Substitutions in a minibinder against profilin

The target is profilin from Lichtheimiaceae.

Target sequence: MSWQQYVDENLIGTGNVSQAGIFGLKDGSPWATSPSFEVKSSDIKKIIAGFHDQGISLHMSGIHVAGVMYSVIKADNLSIYGKKGTSGVCIAKTEQCLVIGVYKEGIEIGNCAKTVEQMADFLRQKNY

Starting binder sequence: DRDFNELLIRLIYRLRERFPEIFRSERFRRDFIRLYRGVRDGRISREELRRRLDDLFRPFGDERGDEEFRELKAEFEDNFERLFEFYRELFARQ

All structures and outcomes here are computed rather than measured, with each change judged by how a predictive model scores the interface.

1. What does p.Asn5Thr + p.Tyr13Phe + p.Arg16Gln do to the binder's first helix? The variant is inferior by the score, so the starting design remains the incumbent. In that design, Asn5 rests against target Gln54, Tyr13 hydrogen-bonds to target His59 and the Val72 backbone, and Arg16 bonds to the His59 backbone. Phenylalanine lacks the hydroxyl and glutamine has less reach, which may cost those bonds, but the variant cannot be placed reliably.

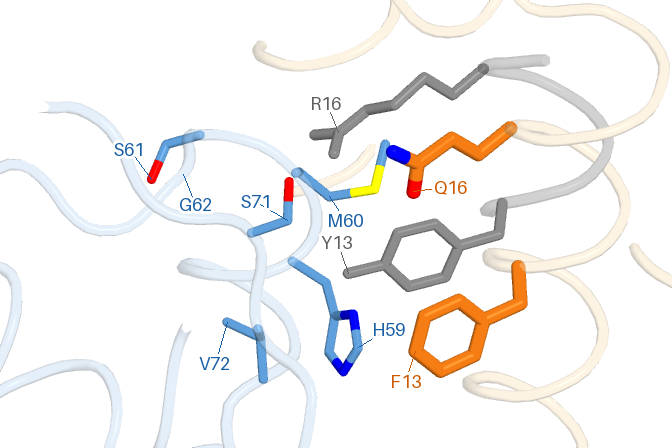
Binder p.Tyr13Phe + p.Arg16Gln near target His59, Met60 and Val72, with old side chains gray, new ones orange and target residues blue. The close-ups each come from a single predicted structure, whose polar contacts are dashed; the description keeps to bonds found in a majority of the models.

2. How does p.Tyr13Lys + p.Phe28Leu + p.Phe32His fare? By the score it is far inferior, and its position on the target is uncertain. Besides replacing Tyr13, it alters two phenylalanines of binder helix 3 that press on target Met60. A smaller leucine and a polar histidine plausibly cover that greasy side chain less well.

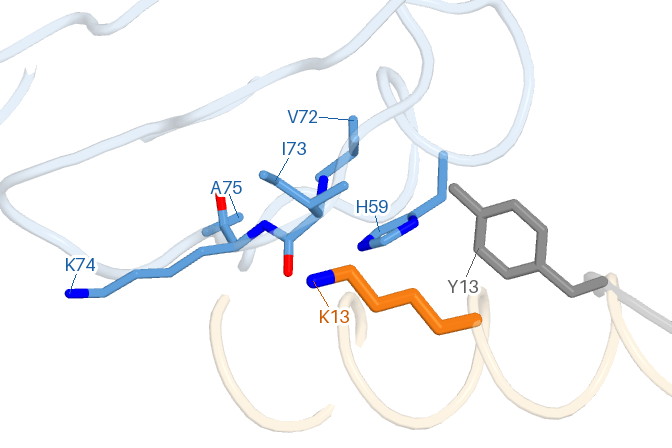
Binder p.Tyr13Lys, overlaid on the incumbent's pose, near target His59 and Val72.

3. What follows from p.Ile33Ser + p.Arg37Phe in helix 3? The result is far inferior by the score. In the incumbent, Ile33 lies against target Ser57 and Met60, while Arg37 forms a salt bridge with target Asp53. The pair removes both nonpolar bulk at 33 and charge at 37, and with no dependable pose, neither loss can be singled out.

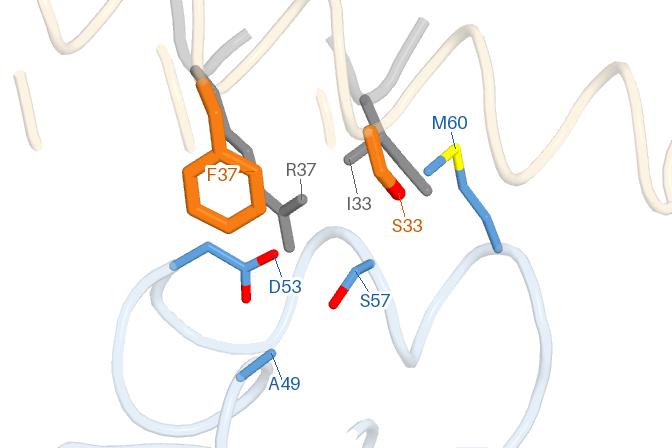
Binder p.Ile33Ser + p.Arg37Phe beside target Asp53, Ser57 and Met60.

4. How does p.Ile12Lys + p.Tyr36Phe compare with the incumbent? It scores as far inferior and has no trustworthy placement. Binder Ile12 nestles against target His59 and Met60, where a charged lysine is probably costly to bury. Binder Tyr36 contacts target Asp53 and Ile56 and hydrogen-bonds to Gln54; phenylalanine keeps the ring but lacks the bonding hydroxyl.

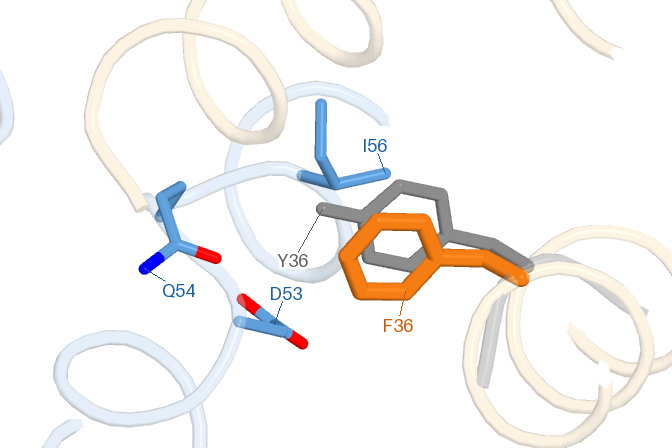
Binder p.Tyr36Phe, overlaid on the incumbent's pose, beside target Asp53, Gln54 and Ile56.

5. What happens with p.Ile12Met + p.Phe28Leu? This variant is far inferior by the score. Both original binder residues touch target Met60, and both replacements are hydrophobic, yet no convincing complex emerges. This suggests that shape matters here as well as greasiness: flexible methionine may not stand in for branched isoleucine, or leucine for a flat ring.

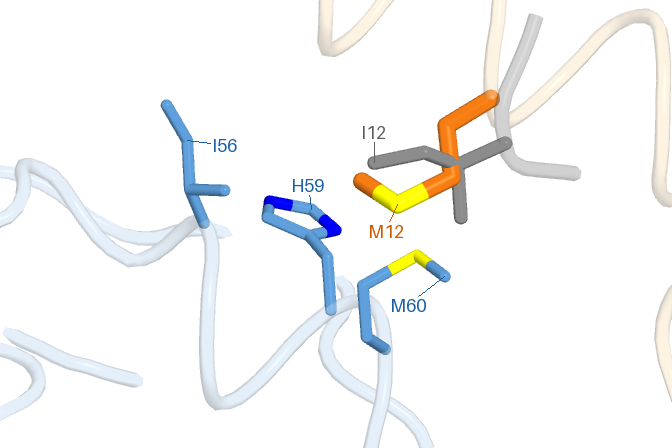
Binder p.Ile12Met with target Ile56, His59 and Met60.

6. What is the effect of p.Ile9Trp + p.Phe32Trp? The score marks it as far inferior. In the incumbent, Ile9 sits against target Ile56 and His59, and Phe32 against Met60. Tryptophan may be too bulky for one or both sites, although the predicted arrangement is too uncertain to demonstrate a clash.

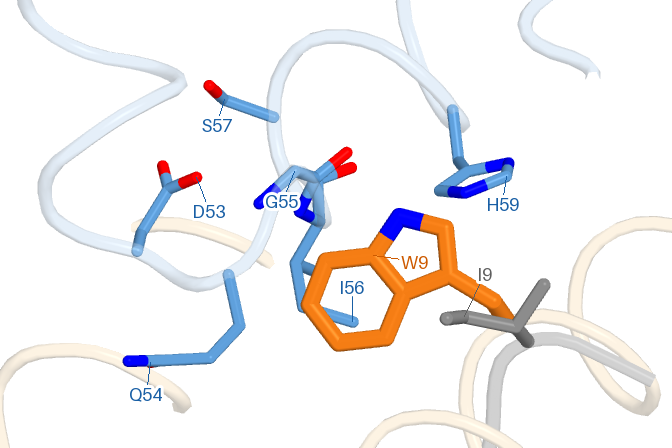
Binder p.Ile9Trp, superimposed on the incumbent's pose, near target Ile56 and His59.

7. Where does p.Asn5Tyr + p.Ile9Val + p.Arg16Gly leave the design? It ends up far inferior by the score, without a reliable pose. These helix 1 positions originally meet target Gln54, Ile56 and His59. Tyrosine adds bulk, valine trims a packing side chain, and glycine removes the arginine that bonds to the target backbone while possibly loosening the helix. Their effects cannot be separated here.

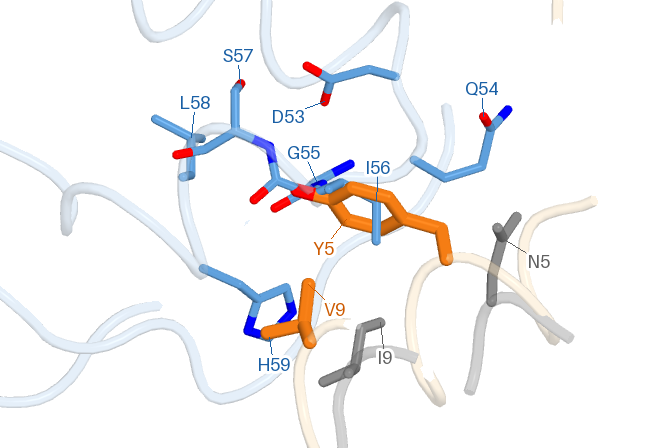
Binder p.Asn5Tyr + p.Ile9Val, overlaid on the incumbent's pose, near target Gln54, Ile56 and His59.

8. How does the design respond to p.Arg16Asp + p.Arg40Leu? By the score, the variant is inferior. Binder Arg16 and Arg40 bond to the backbone of target His59 and His52, respectively. Asp16 makes no lasting contact, and Leu40 instead leans on target Asp53. Binder Tyr13 also loses its bond to the target Val72 backbone. Long hydrogen-bond donors seem useful at one or both positions.

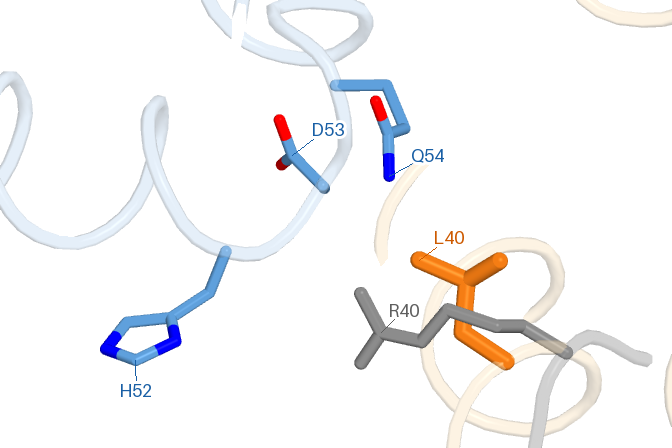
Binder p.Arg40Leu beside target His52, Asp53 and Gln54.

9. What comes of p.Ile9Val + p.Glu81Asp? It is inferior to the incumbent by the score. One carbon shorter than isoleucine, binder Val9 still meets target His59 but no longer reaches Ile56. Position 81, in binder helix 5, has no stable target contact either way, so reduced packing is the likelier explanation, though it is not isolated.

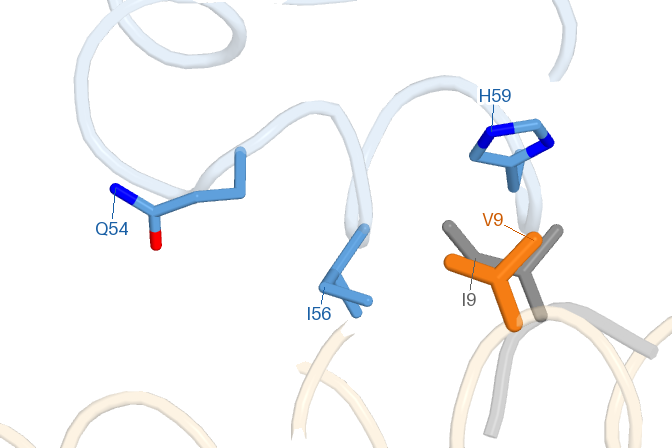
Binder p.Ile9Val with target Gln54, Ile56 and His59.

10. How does p.Leu8Ala + p.Phe32Asn turn out? It proves far inferior by the score and cannot be positioned with confidence. Binder Leu8 covers target Ile56, and Phe32 covers target Met60. Small alanine and polar asparagine would be expected to leave both hydrophobic side chains more exposed.

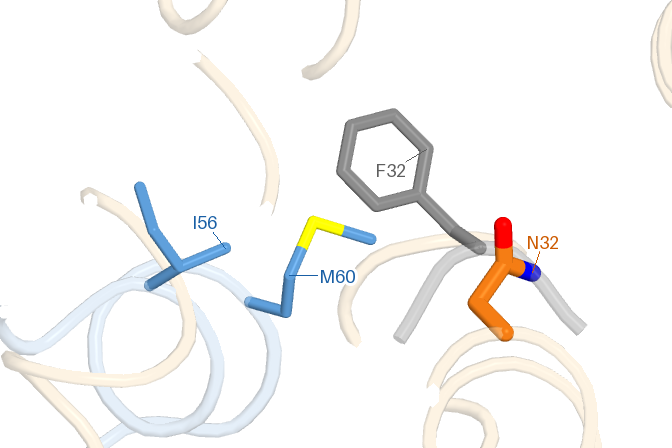
Binder p.Phe32Asn, superimposed on the incumbent's pose, near target Ile56 and Met60.

11. What does p.Leu8Lys + p.Tyr13Gln + p.Tyr36Val produce? A far inferior design by the score, with no settled pose. Lysine puts a charge where binder Leu8 meets target Ile56. Glutamine replaces the ring beside target His59, and valine offers neither the reach of Tyr36 nor its bond to target Gln54. Poorer cover of Ile56 is one possible cause.

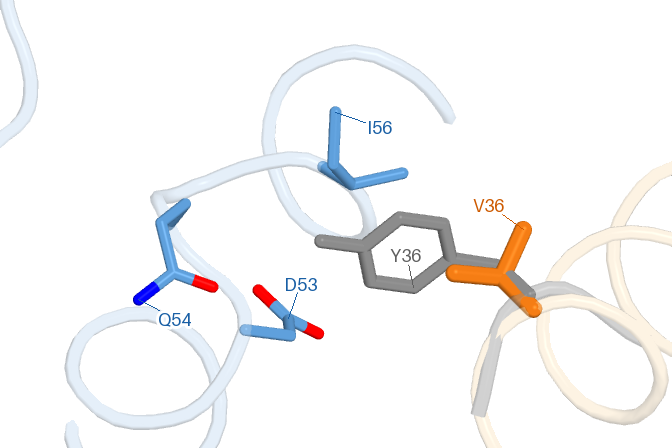
Binder p.Tyr36Val, overlaid on the incumbent's pose, beside target Asp53, Gln54 and Ile56.

12. Where does p.Asn5Asp + p.Arg16Glu + p.Tyr36Phe stand? The score rates it far inferior. Binder Glu16 cannot donate arginine's hydrogen bond to the target His59 backbone, Phe36 cannot make tyrosine's bond to target Gln54, and Asp5 brings negative charge to another Gln54 contact. Lost polar pairing is a reasonable guess, but there is no dependable structure to check it against.

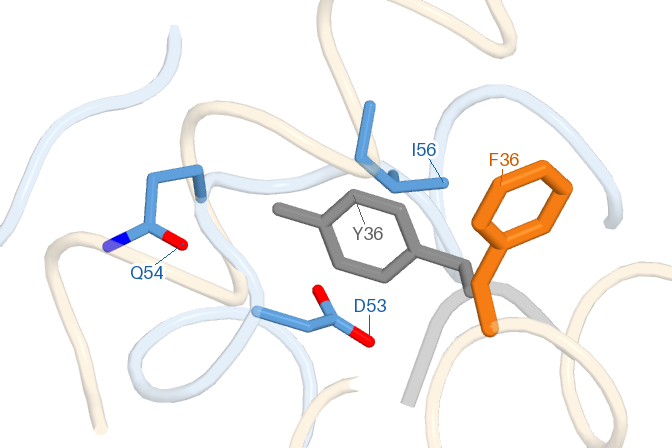
Binder p.Tyr36Phe, superimposed on the incumbent's pose, with target Asp53, Gln54 and Ile56.

13. What about p.Ile12Asp + p.Phe23Leu? It is far inferior by the score, and its placement is unresolved. Binder Ile12 and Phe23, the latter in helix 2, both help surround target Met60. Aspartate at 12 would put a charge against that nonpolar side chain, much as lysine would in variant 4, though the leucine may also contribute.

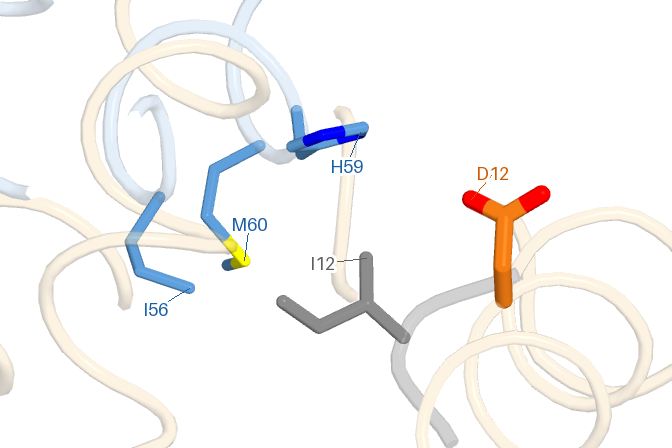
Binder p.Ile12Asp, overlaid on the incumbent's pose, near target Ile56, His59 and Met60.

14. How does p.Phe32Tyr + p.Ile33Ser perform? Judged by the score it is far inferior, leaving the starting design as the incumbent. Two neighboring binder residues that touch target Met60 each acquire a hydroxyl. Burying an unpaired polar group could be costly, but the complex is too uncertain to show whether either is buried.

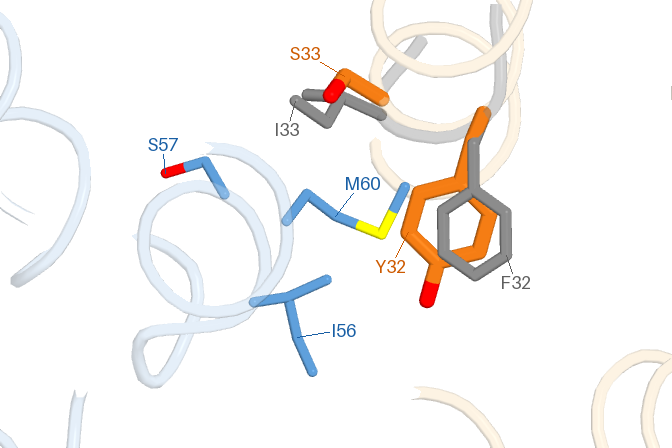
Binder p.Phe32Tyr + p.Ile33Ser, overlaid on the incumbent's pose, near target Ile56, Ser57 and Met60.

15. What happens with p.Tyr13Arg + p.Arg29Gln? The variant is superior by the score and becomes the incumbent, carrying both substitutions forward. Binder Arg13 gives up tyrosine's hydrogen bonds and only grazes target His59, Val72 and Ile73. Binder Gln29 keeps arginine's packing against target Met60 and adds a hydrogen bond to its backbone. That bond may outweigh the losses at 13, but neither substitution is tested alone.

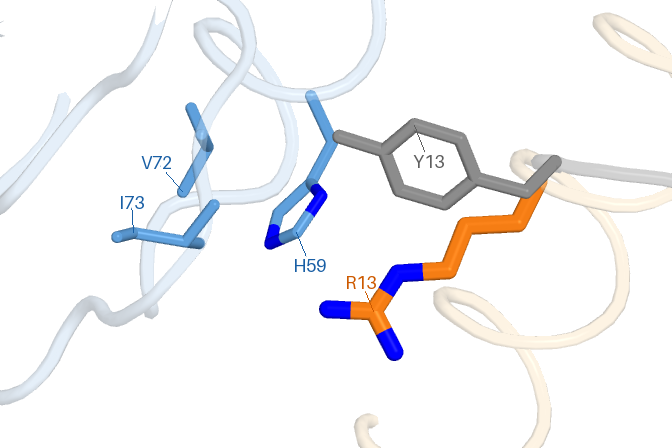
Binder p.Tyr13Arg beside target His59, Val72 and Ile73.

16. How does p.Phe23Thr + p.Leu49Ala compare with this incumbent? By the score it is superior, and both substitutions are kept. Binder Thr23 merely brushes target Met60, where phenylalanine packed, and position 49 in helix 4 has no persistent target contact before or after. Elsewhere, binder Arg16 gains bonds to the backbone of target His59 and Met60. Binder Gln29 loses its backbone bond but meets target Ser61, and Tyr36 loses its packing against target Asp53. The substituted residues' own contacts do not explain the gain; a small resettling of the binder might.

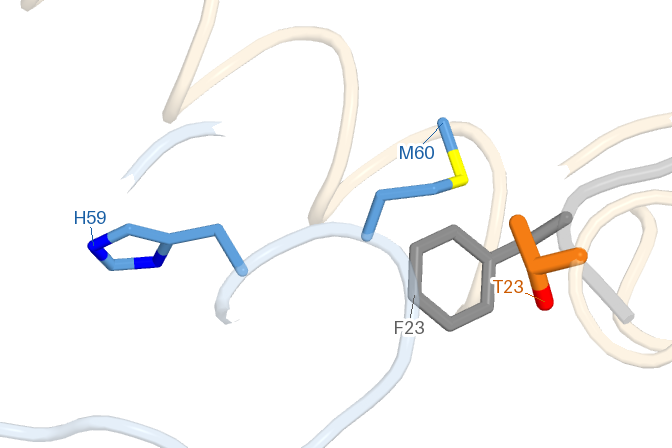
Binder p.Phe23Thr near target His59 and Met60.

17. What follows from p.Asn5Tyr + p.Gln29Val + p.Ile33Ser? It scores as superior, and all three substitutions enter the incumbent. Where binder Asn5 only skims target Gln54 and Ile56, Tyr5 lies against both and hydrogen-bonds to the Gln54 backbone. Val29 contacts target Ser57 and Met60, in place of glutamine's Met60 and Ser61. Ser33 leaves Ser57 and Met60 to touch and hydrogen-bond to target Asp53.

Among the surrounding changes, binder Ile12 takes over from Ile9 against target Ile56, Thr23 settles onto target Met60, and Glu26 forms a salt bridge with target Lys46. Binder Arg37 loses its salt bridge to Asp53, and Arg16 its bond to the Met60 backbone. Tyr5 and Ser33 both appear earlier in far inferior variants, so their company probably matters: Val29 may supply the packing that Ser33 gives up.

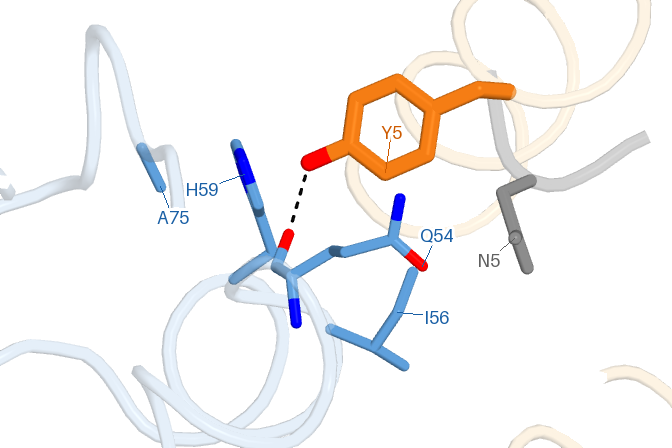
Binder p.Asn5Tyr with target Gln54, Ile56, His59 and Ala75.

18. What is the effect of p.Arg37Val + p.Leu56Ile? The variant is about level by the score, so neither substitution is kept. Binder Val37 rests on target His52 and Asp53 as arginine does, and binder Arg40 gains a hydrogen bond to target Gln54. The binder's own position 56, in helix 4, makes no regular target contact in either form. With the salt bridge already gone, charge at 37 appears dispensable.

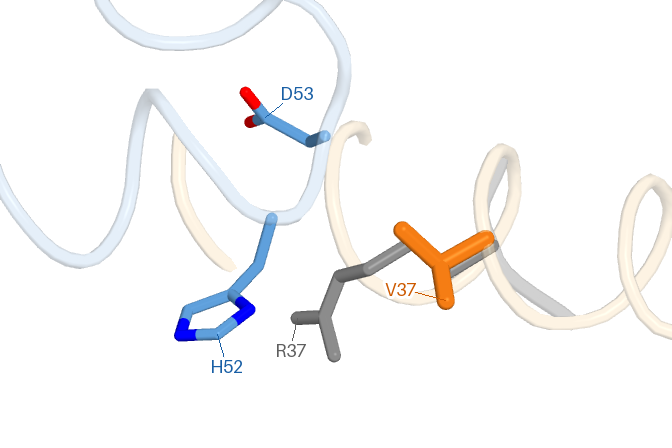
Binder p.Arg37Val beside target His52 and Asp53.

The best design overall is variant 17, which is far superior to the start by the score and has a confidently predicted interface. Relative to the start, it carries p.Asn5Tyr + p.Tyr13Arg + p.Phe23Thr + p.Arg29Val + p.Ile33Ser + p.Leu49Ala.

Final binder sequence: DRDFYELLIRLIRRLRERFPEITRSERFVRDFSRLYRGVRDGRISREEARRRLDDLFRPFGDERGDEEFRELKAEFEDNFERLFEFYRELFARQ

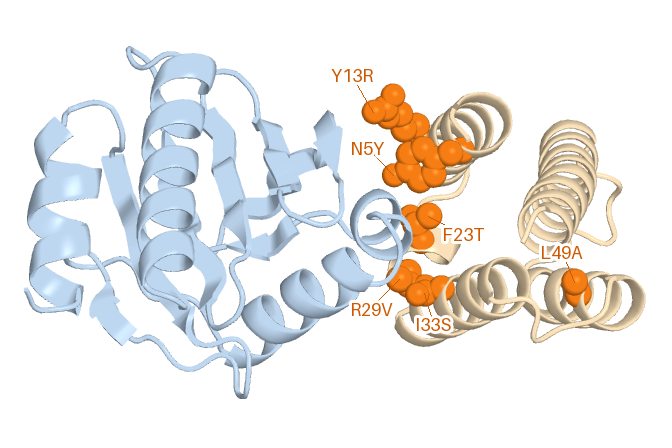
The whole final complex, with the target pale blue, the binder pale orange and side chains that differ from the start as orange spheres.

The predictions favor a close-fitting, largely nonpolar surface around target Ile56, His59 and Met60. Binder Leu8, Ile9 and Ile12 supply branched side chains from helix 1, while Phe28, Val29 and Phe32 complete the cover from helix 3. The smaller threonine suffices at 23.

Around this core, they favor hydrogen-bond donors on the binder: Tyr5 and Tyr36 for target Gln54, Ser33 for target Asp53, and the long Arg16 and Arg40 for the target backbone at His59 and His52. Binder Glu26 adds an acidic partner for target Lys46. In a suitable setting, binder position 13 need not be aromatic, nor 37 charged.

The predictions disfavor variants with charge at binder positions 8 or 12, shortened side chains at 8, 9 or 28, polarity or extra bulk at 32, or the loss of Arg16 or Tyr36. Because every variant combines substitutions, these preferences are inferences and may shift with the neighboring residues.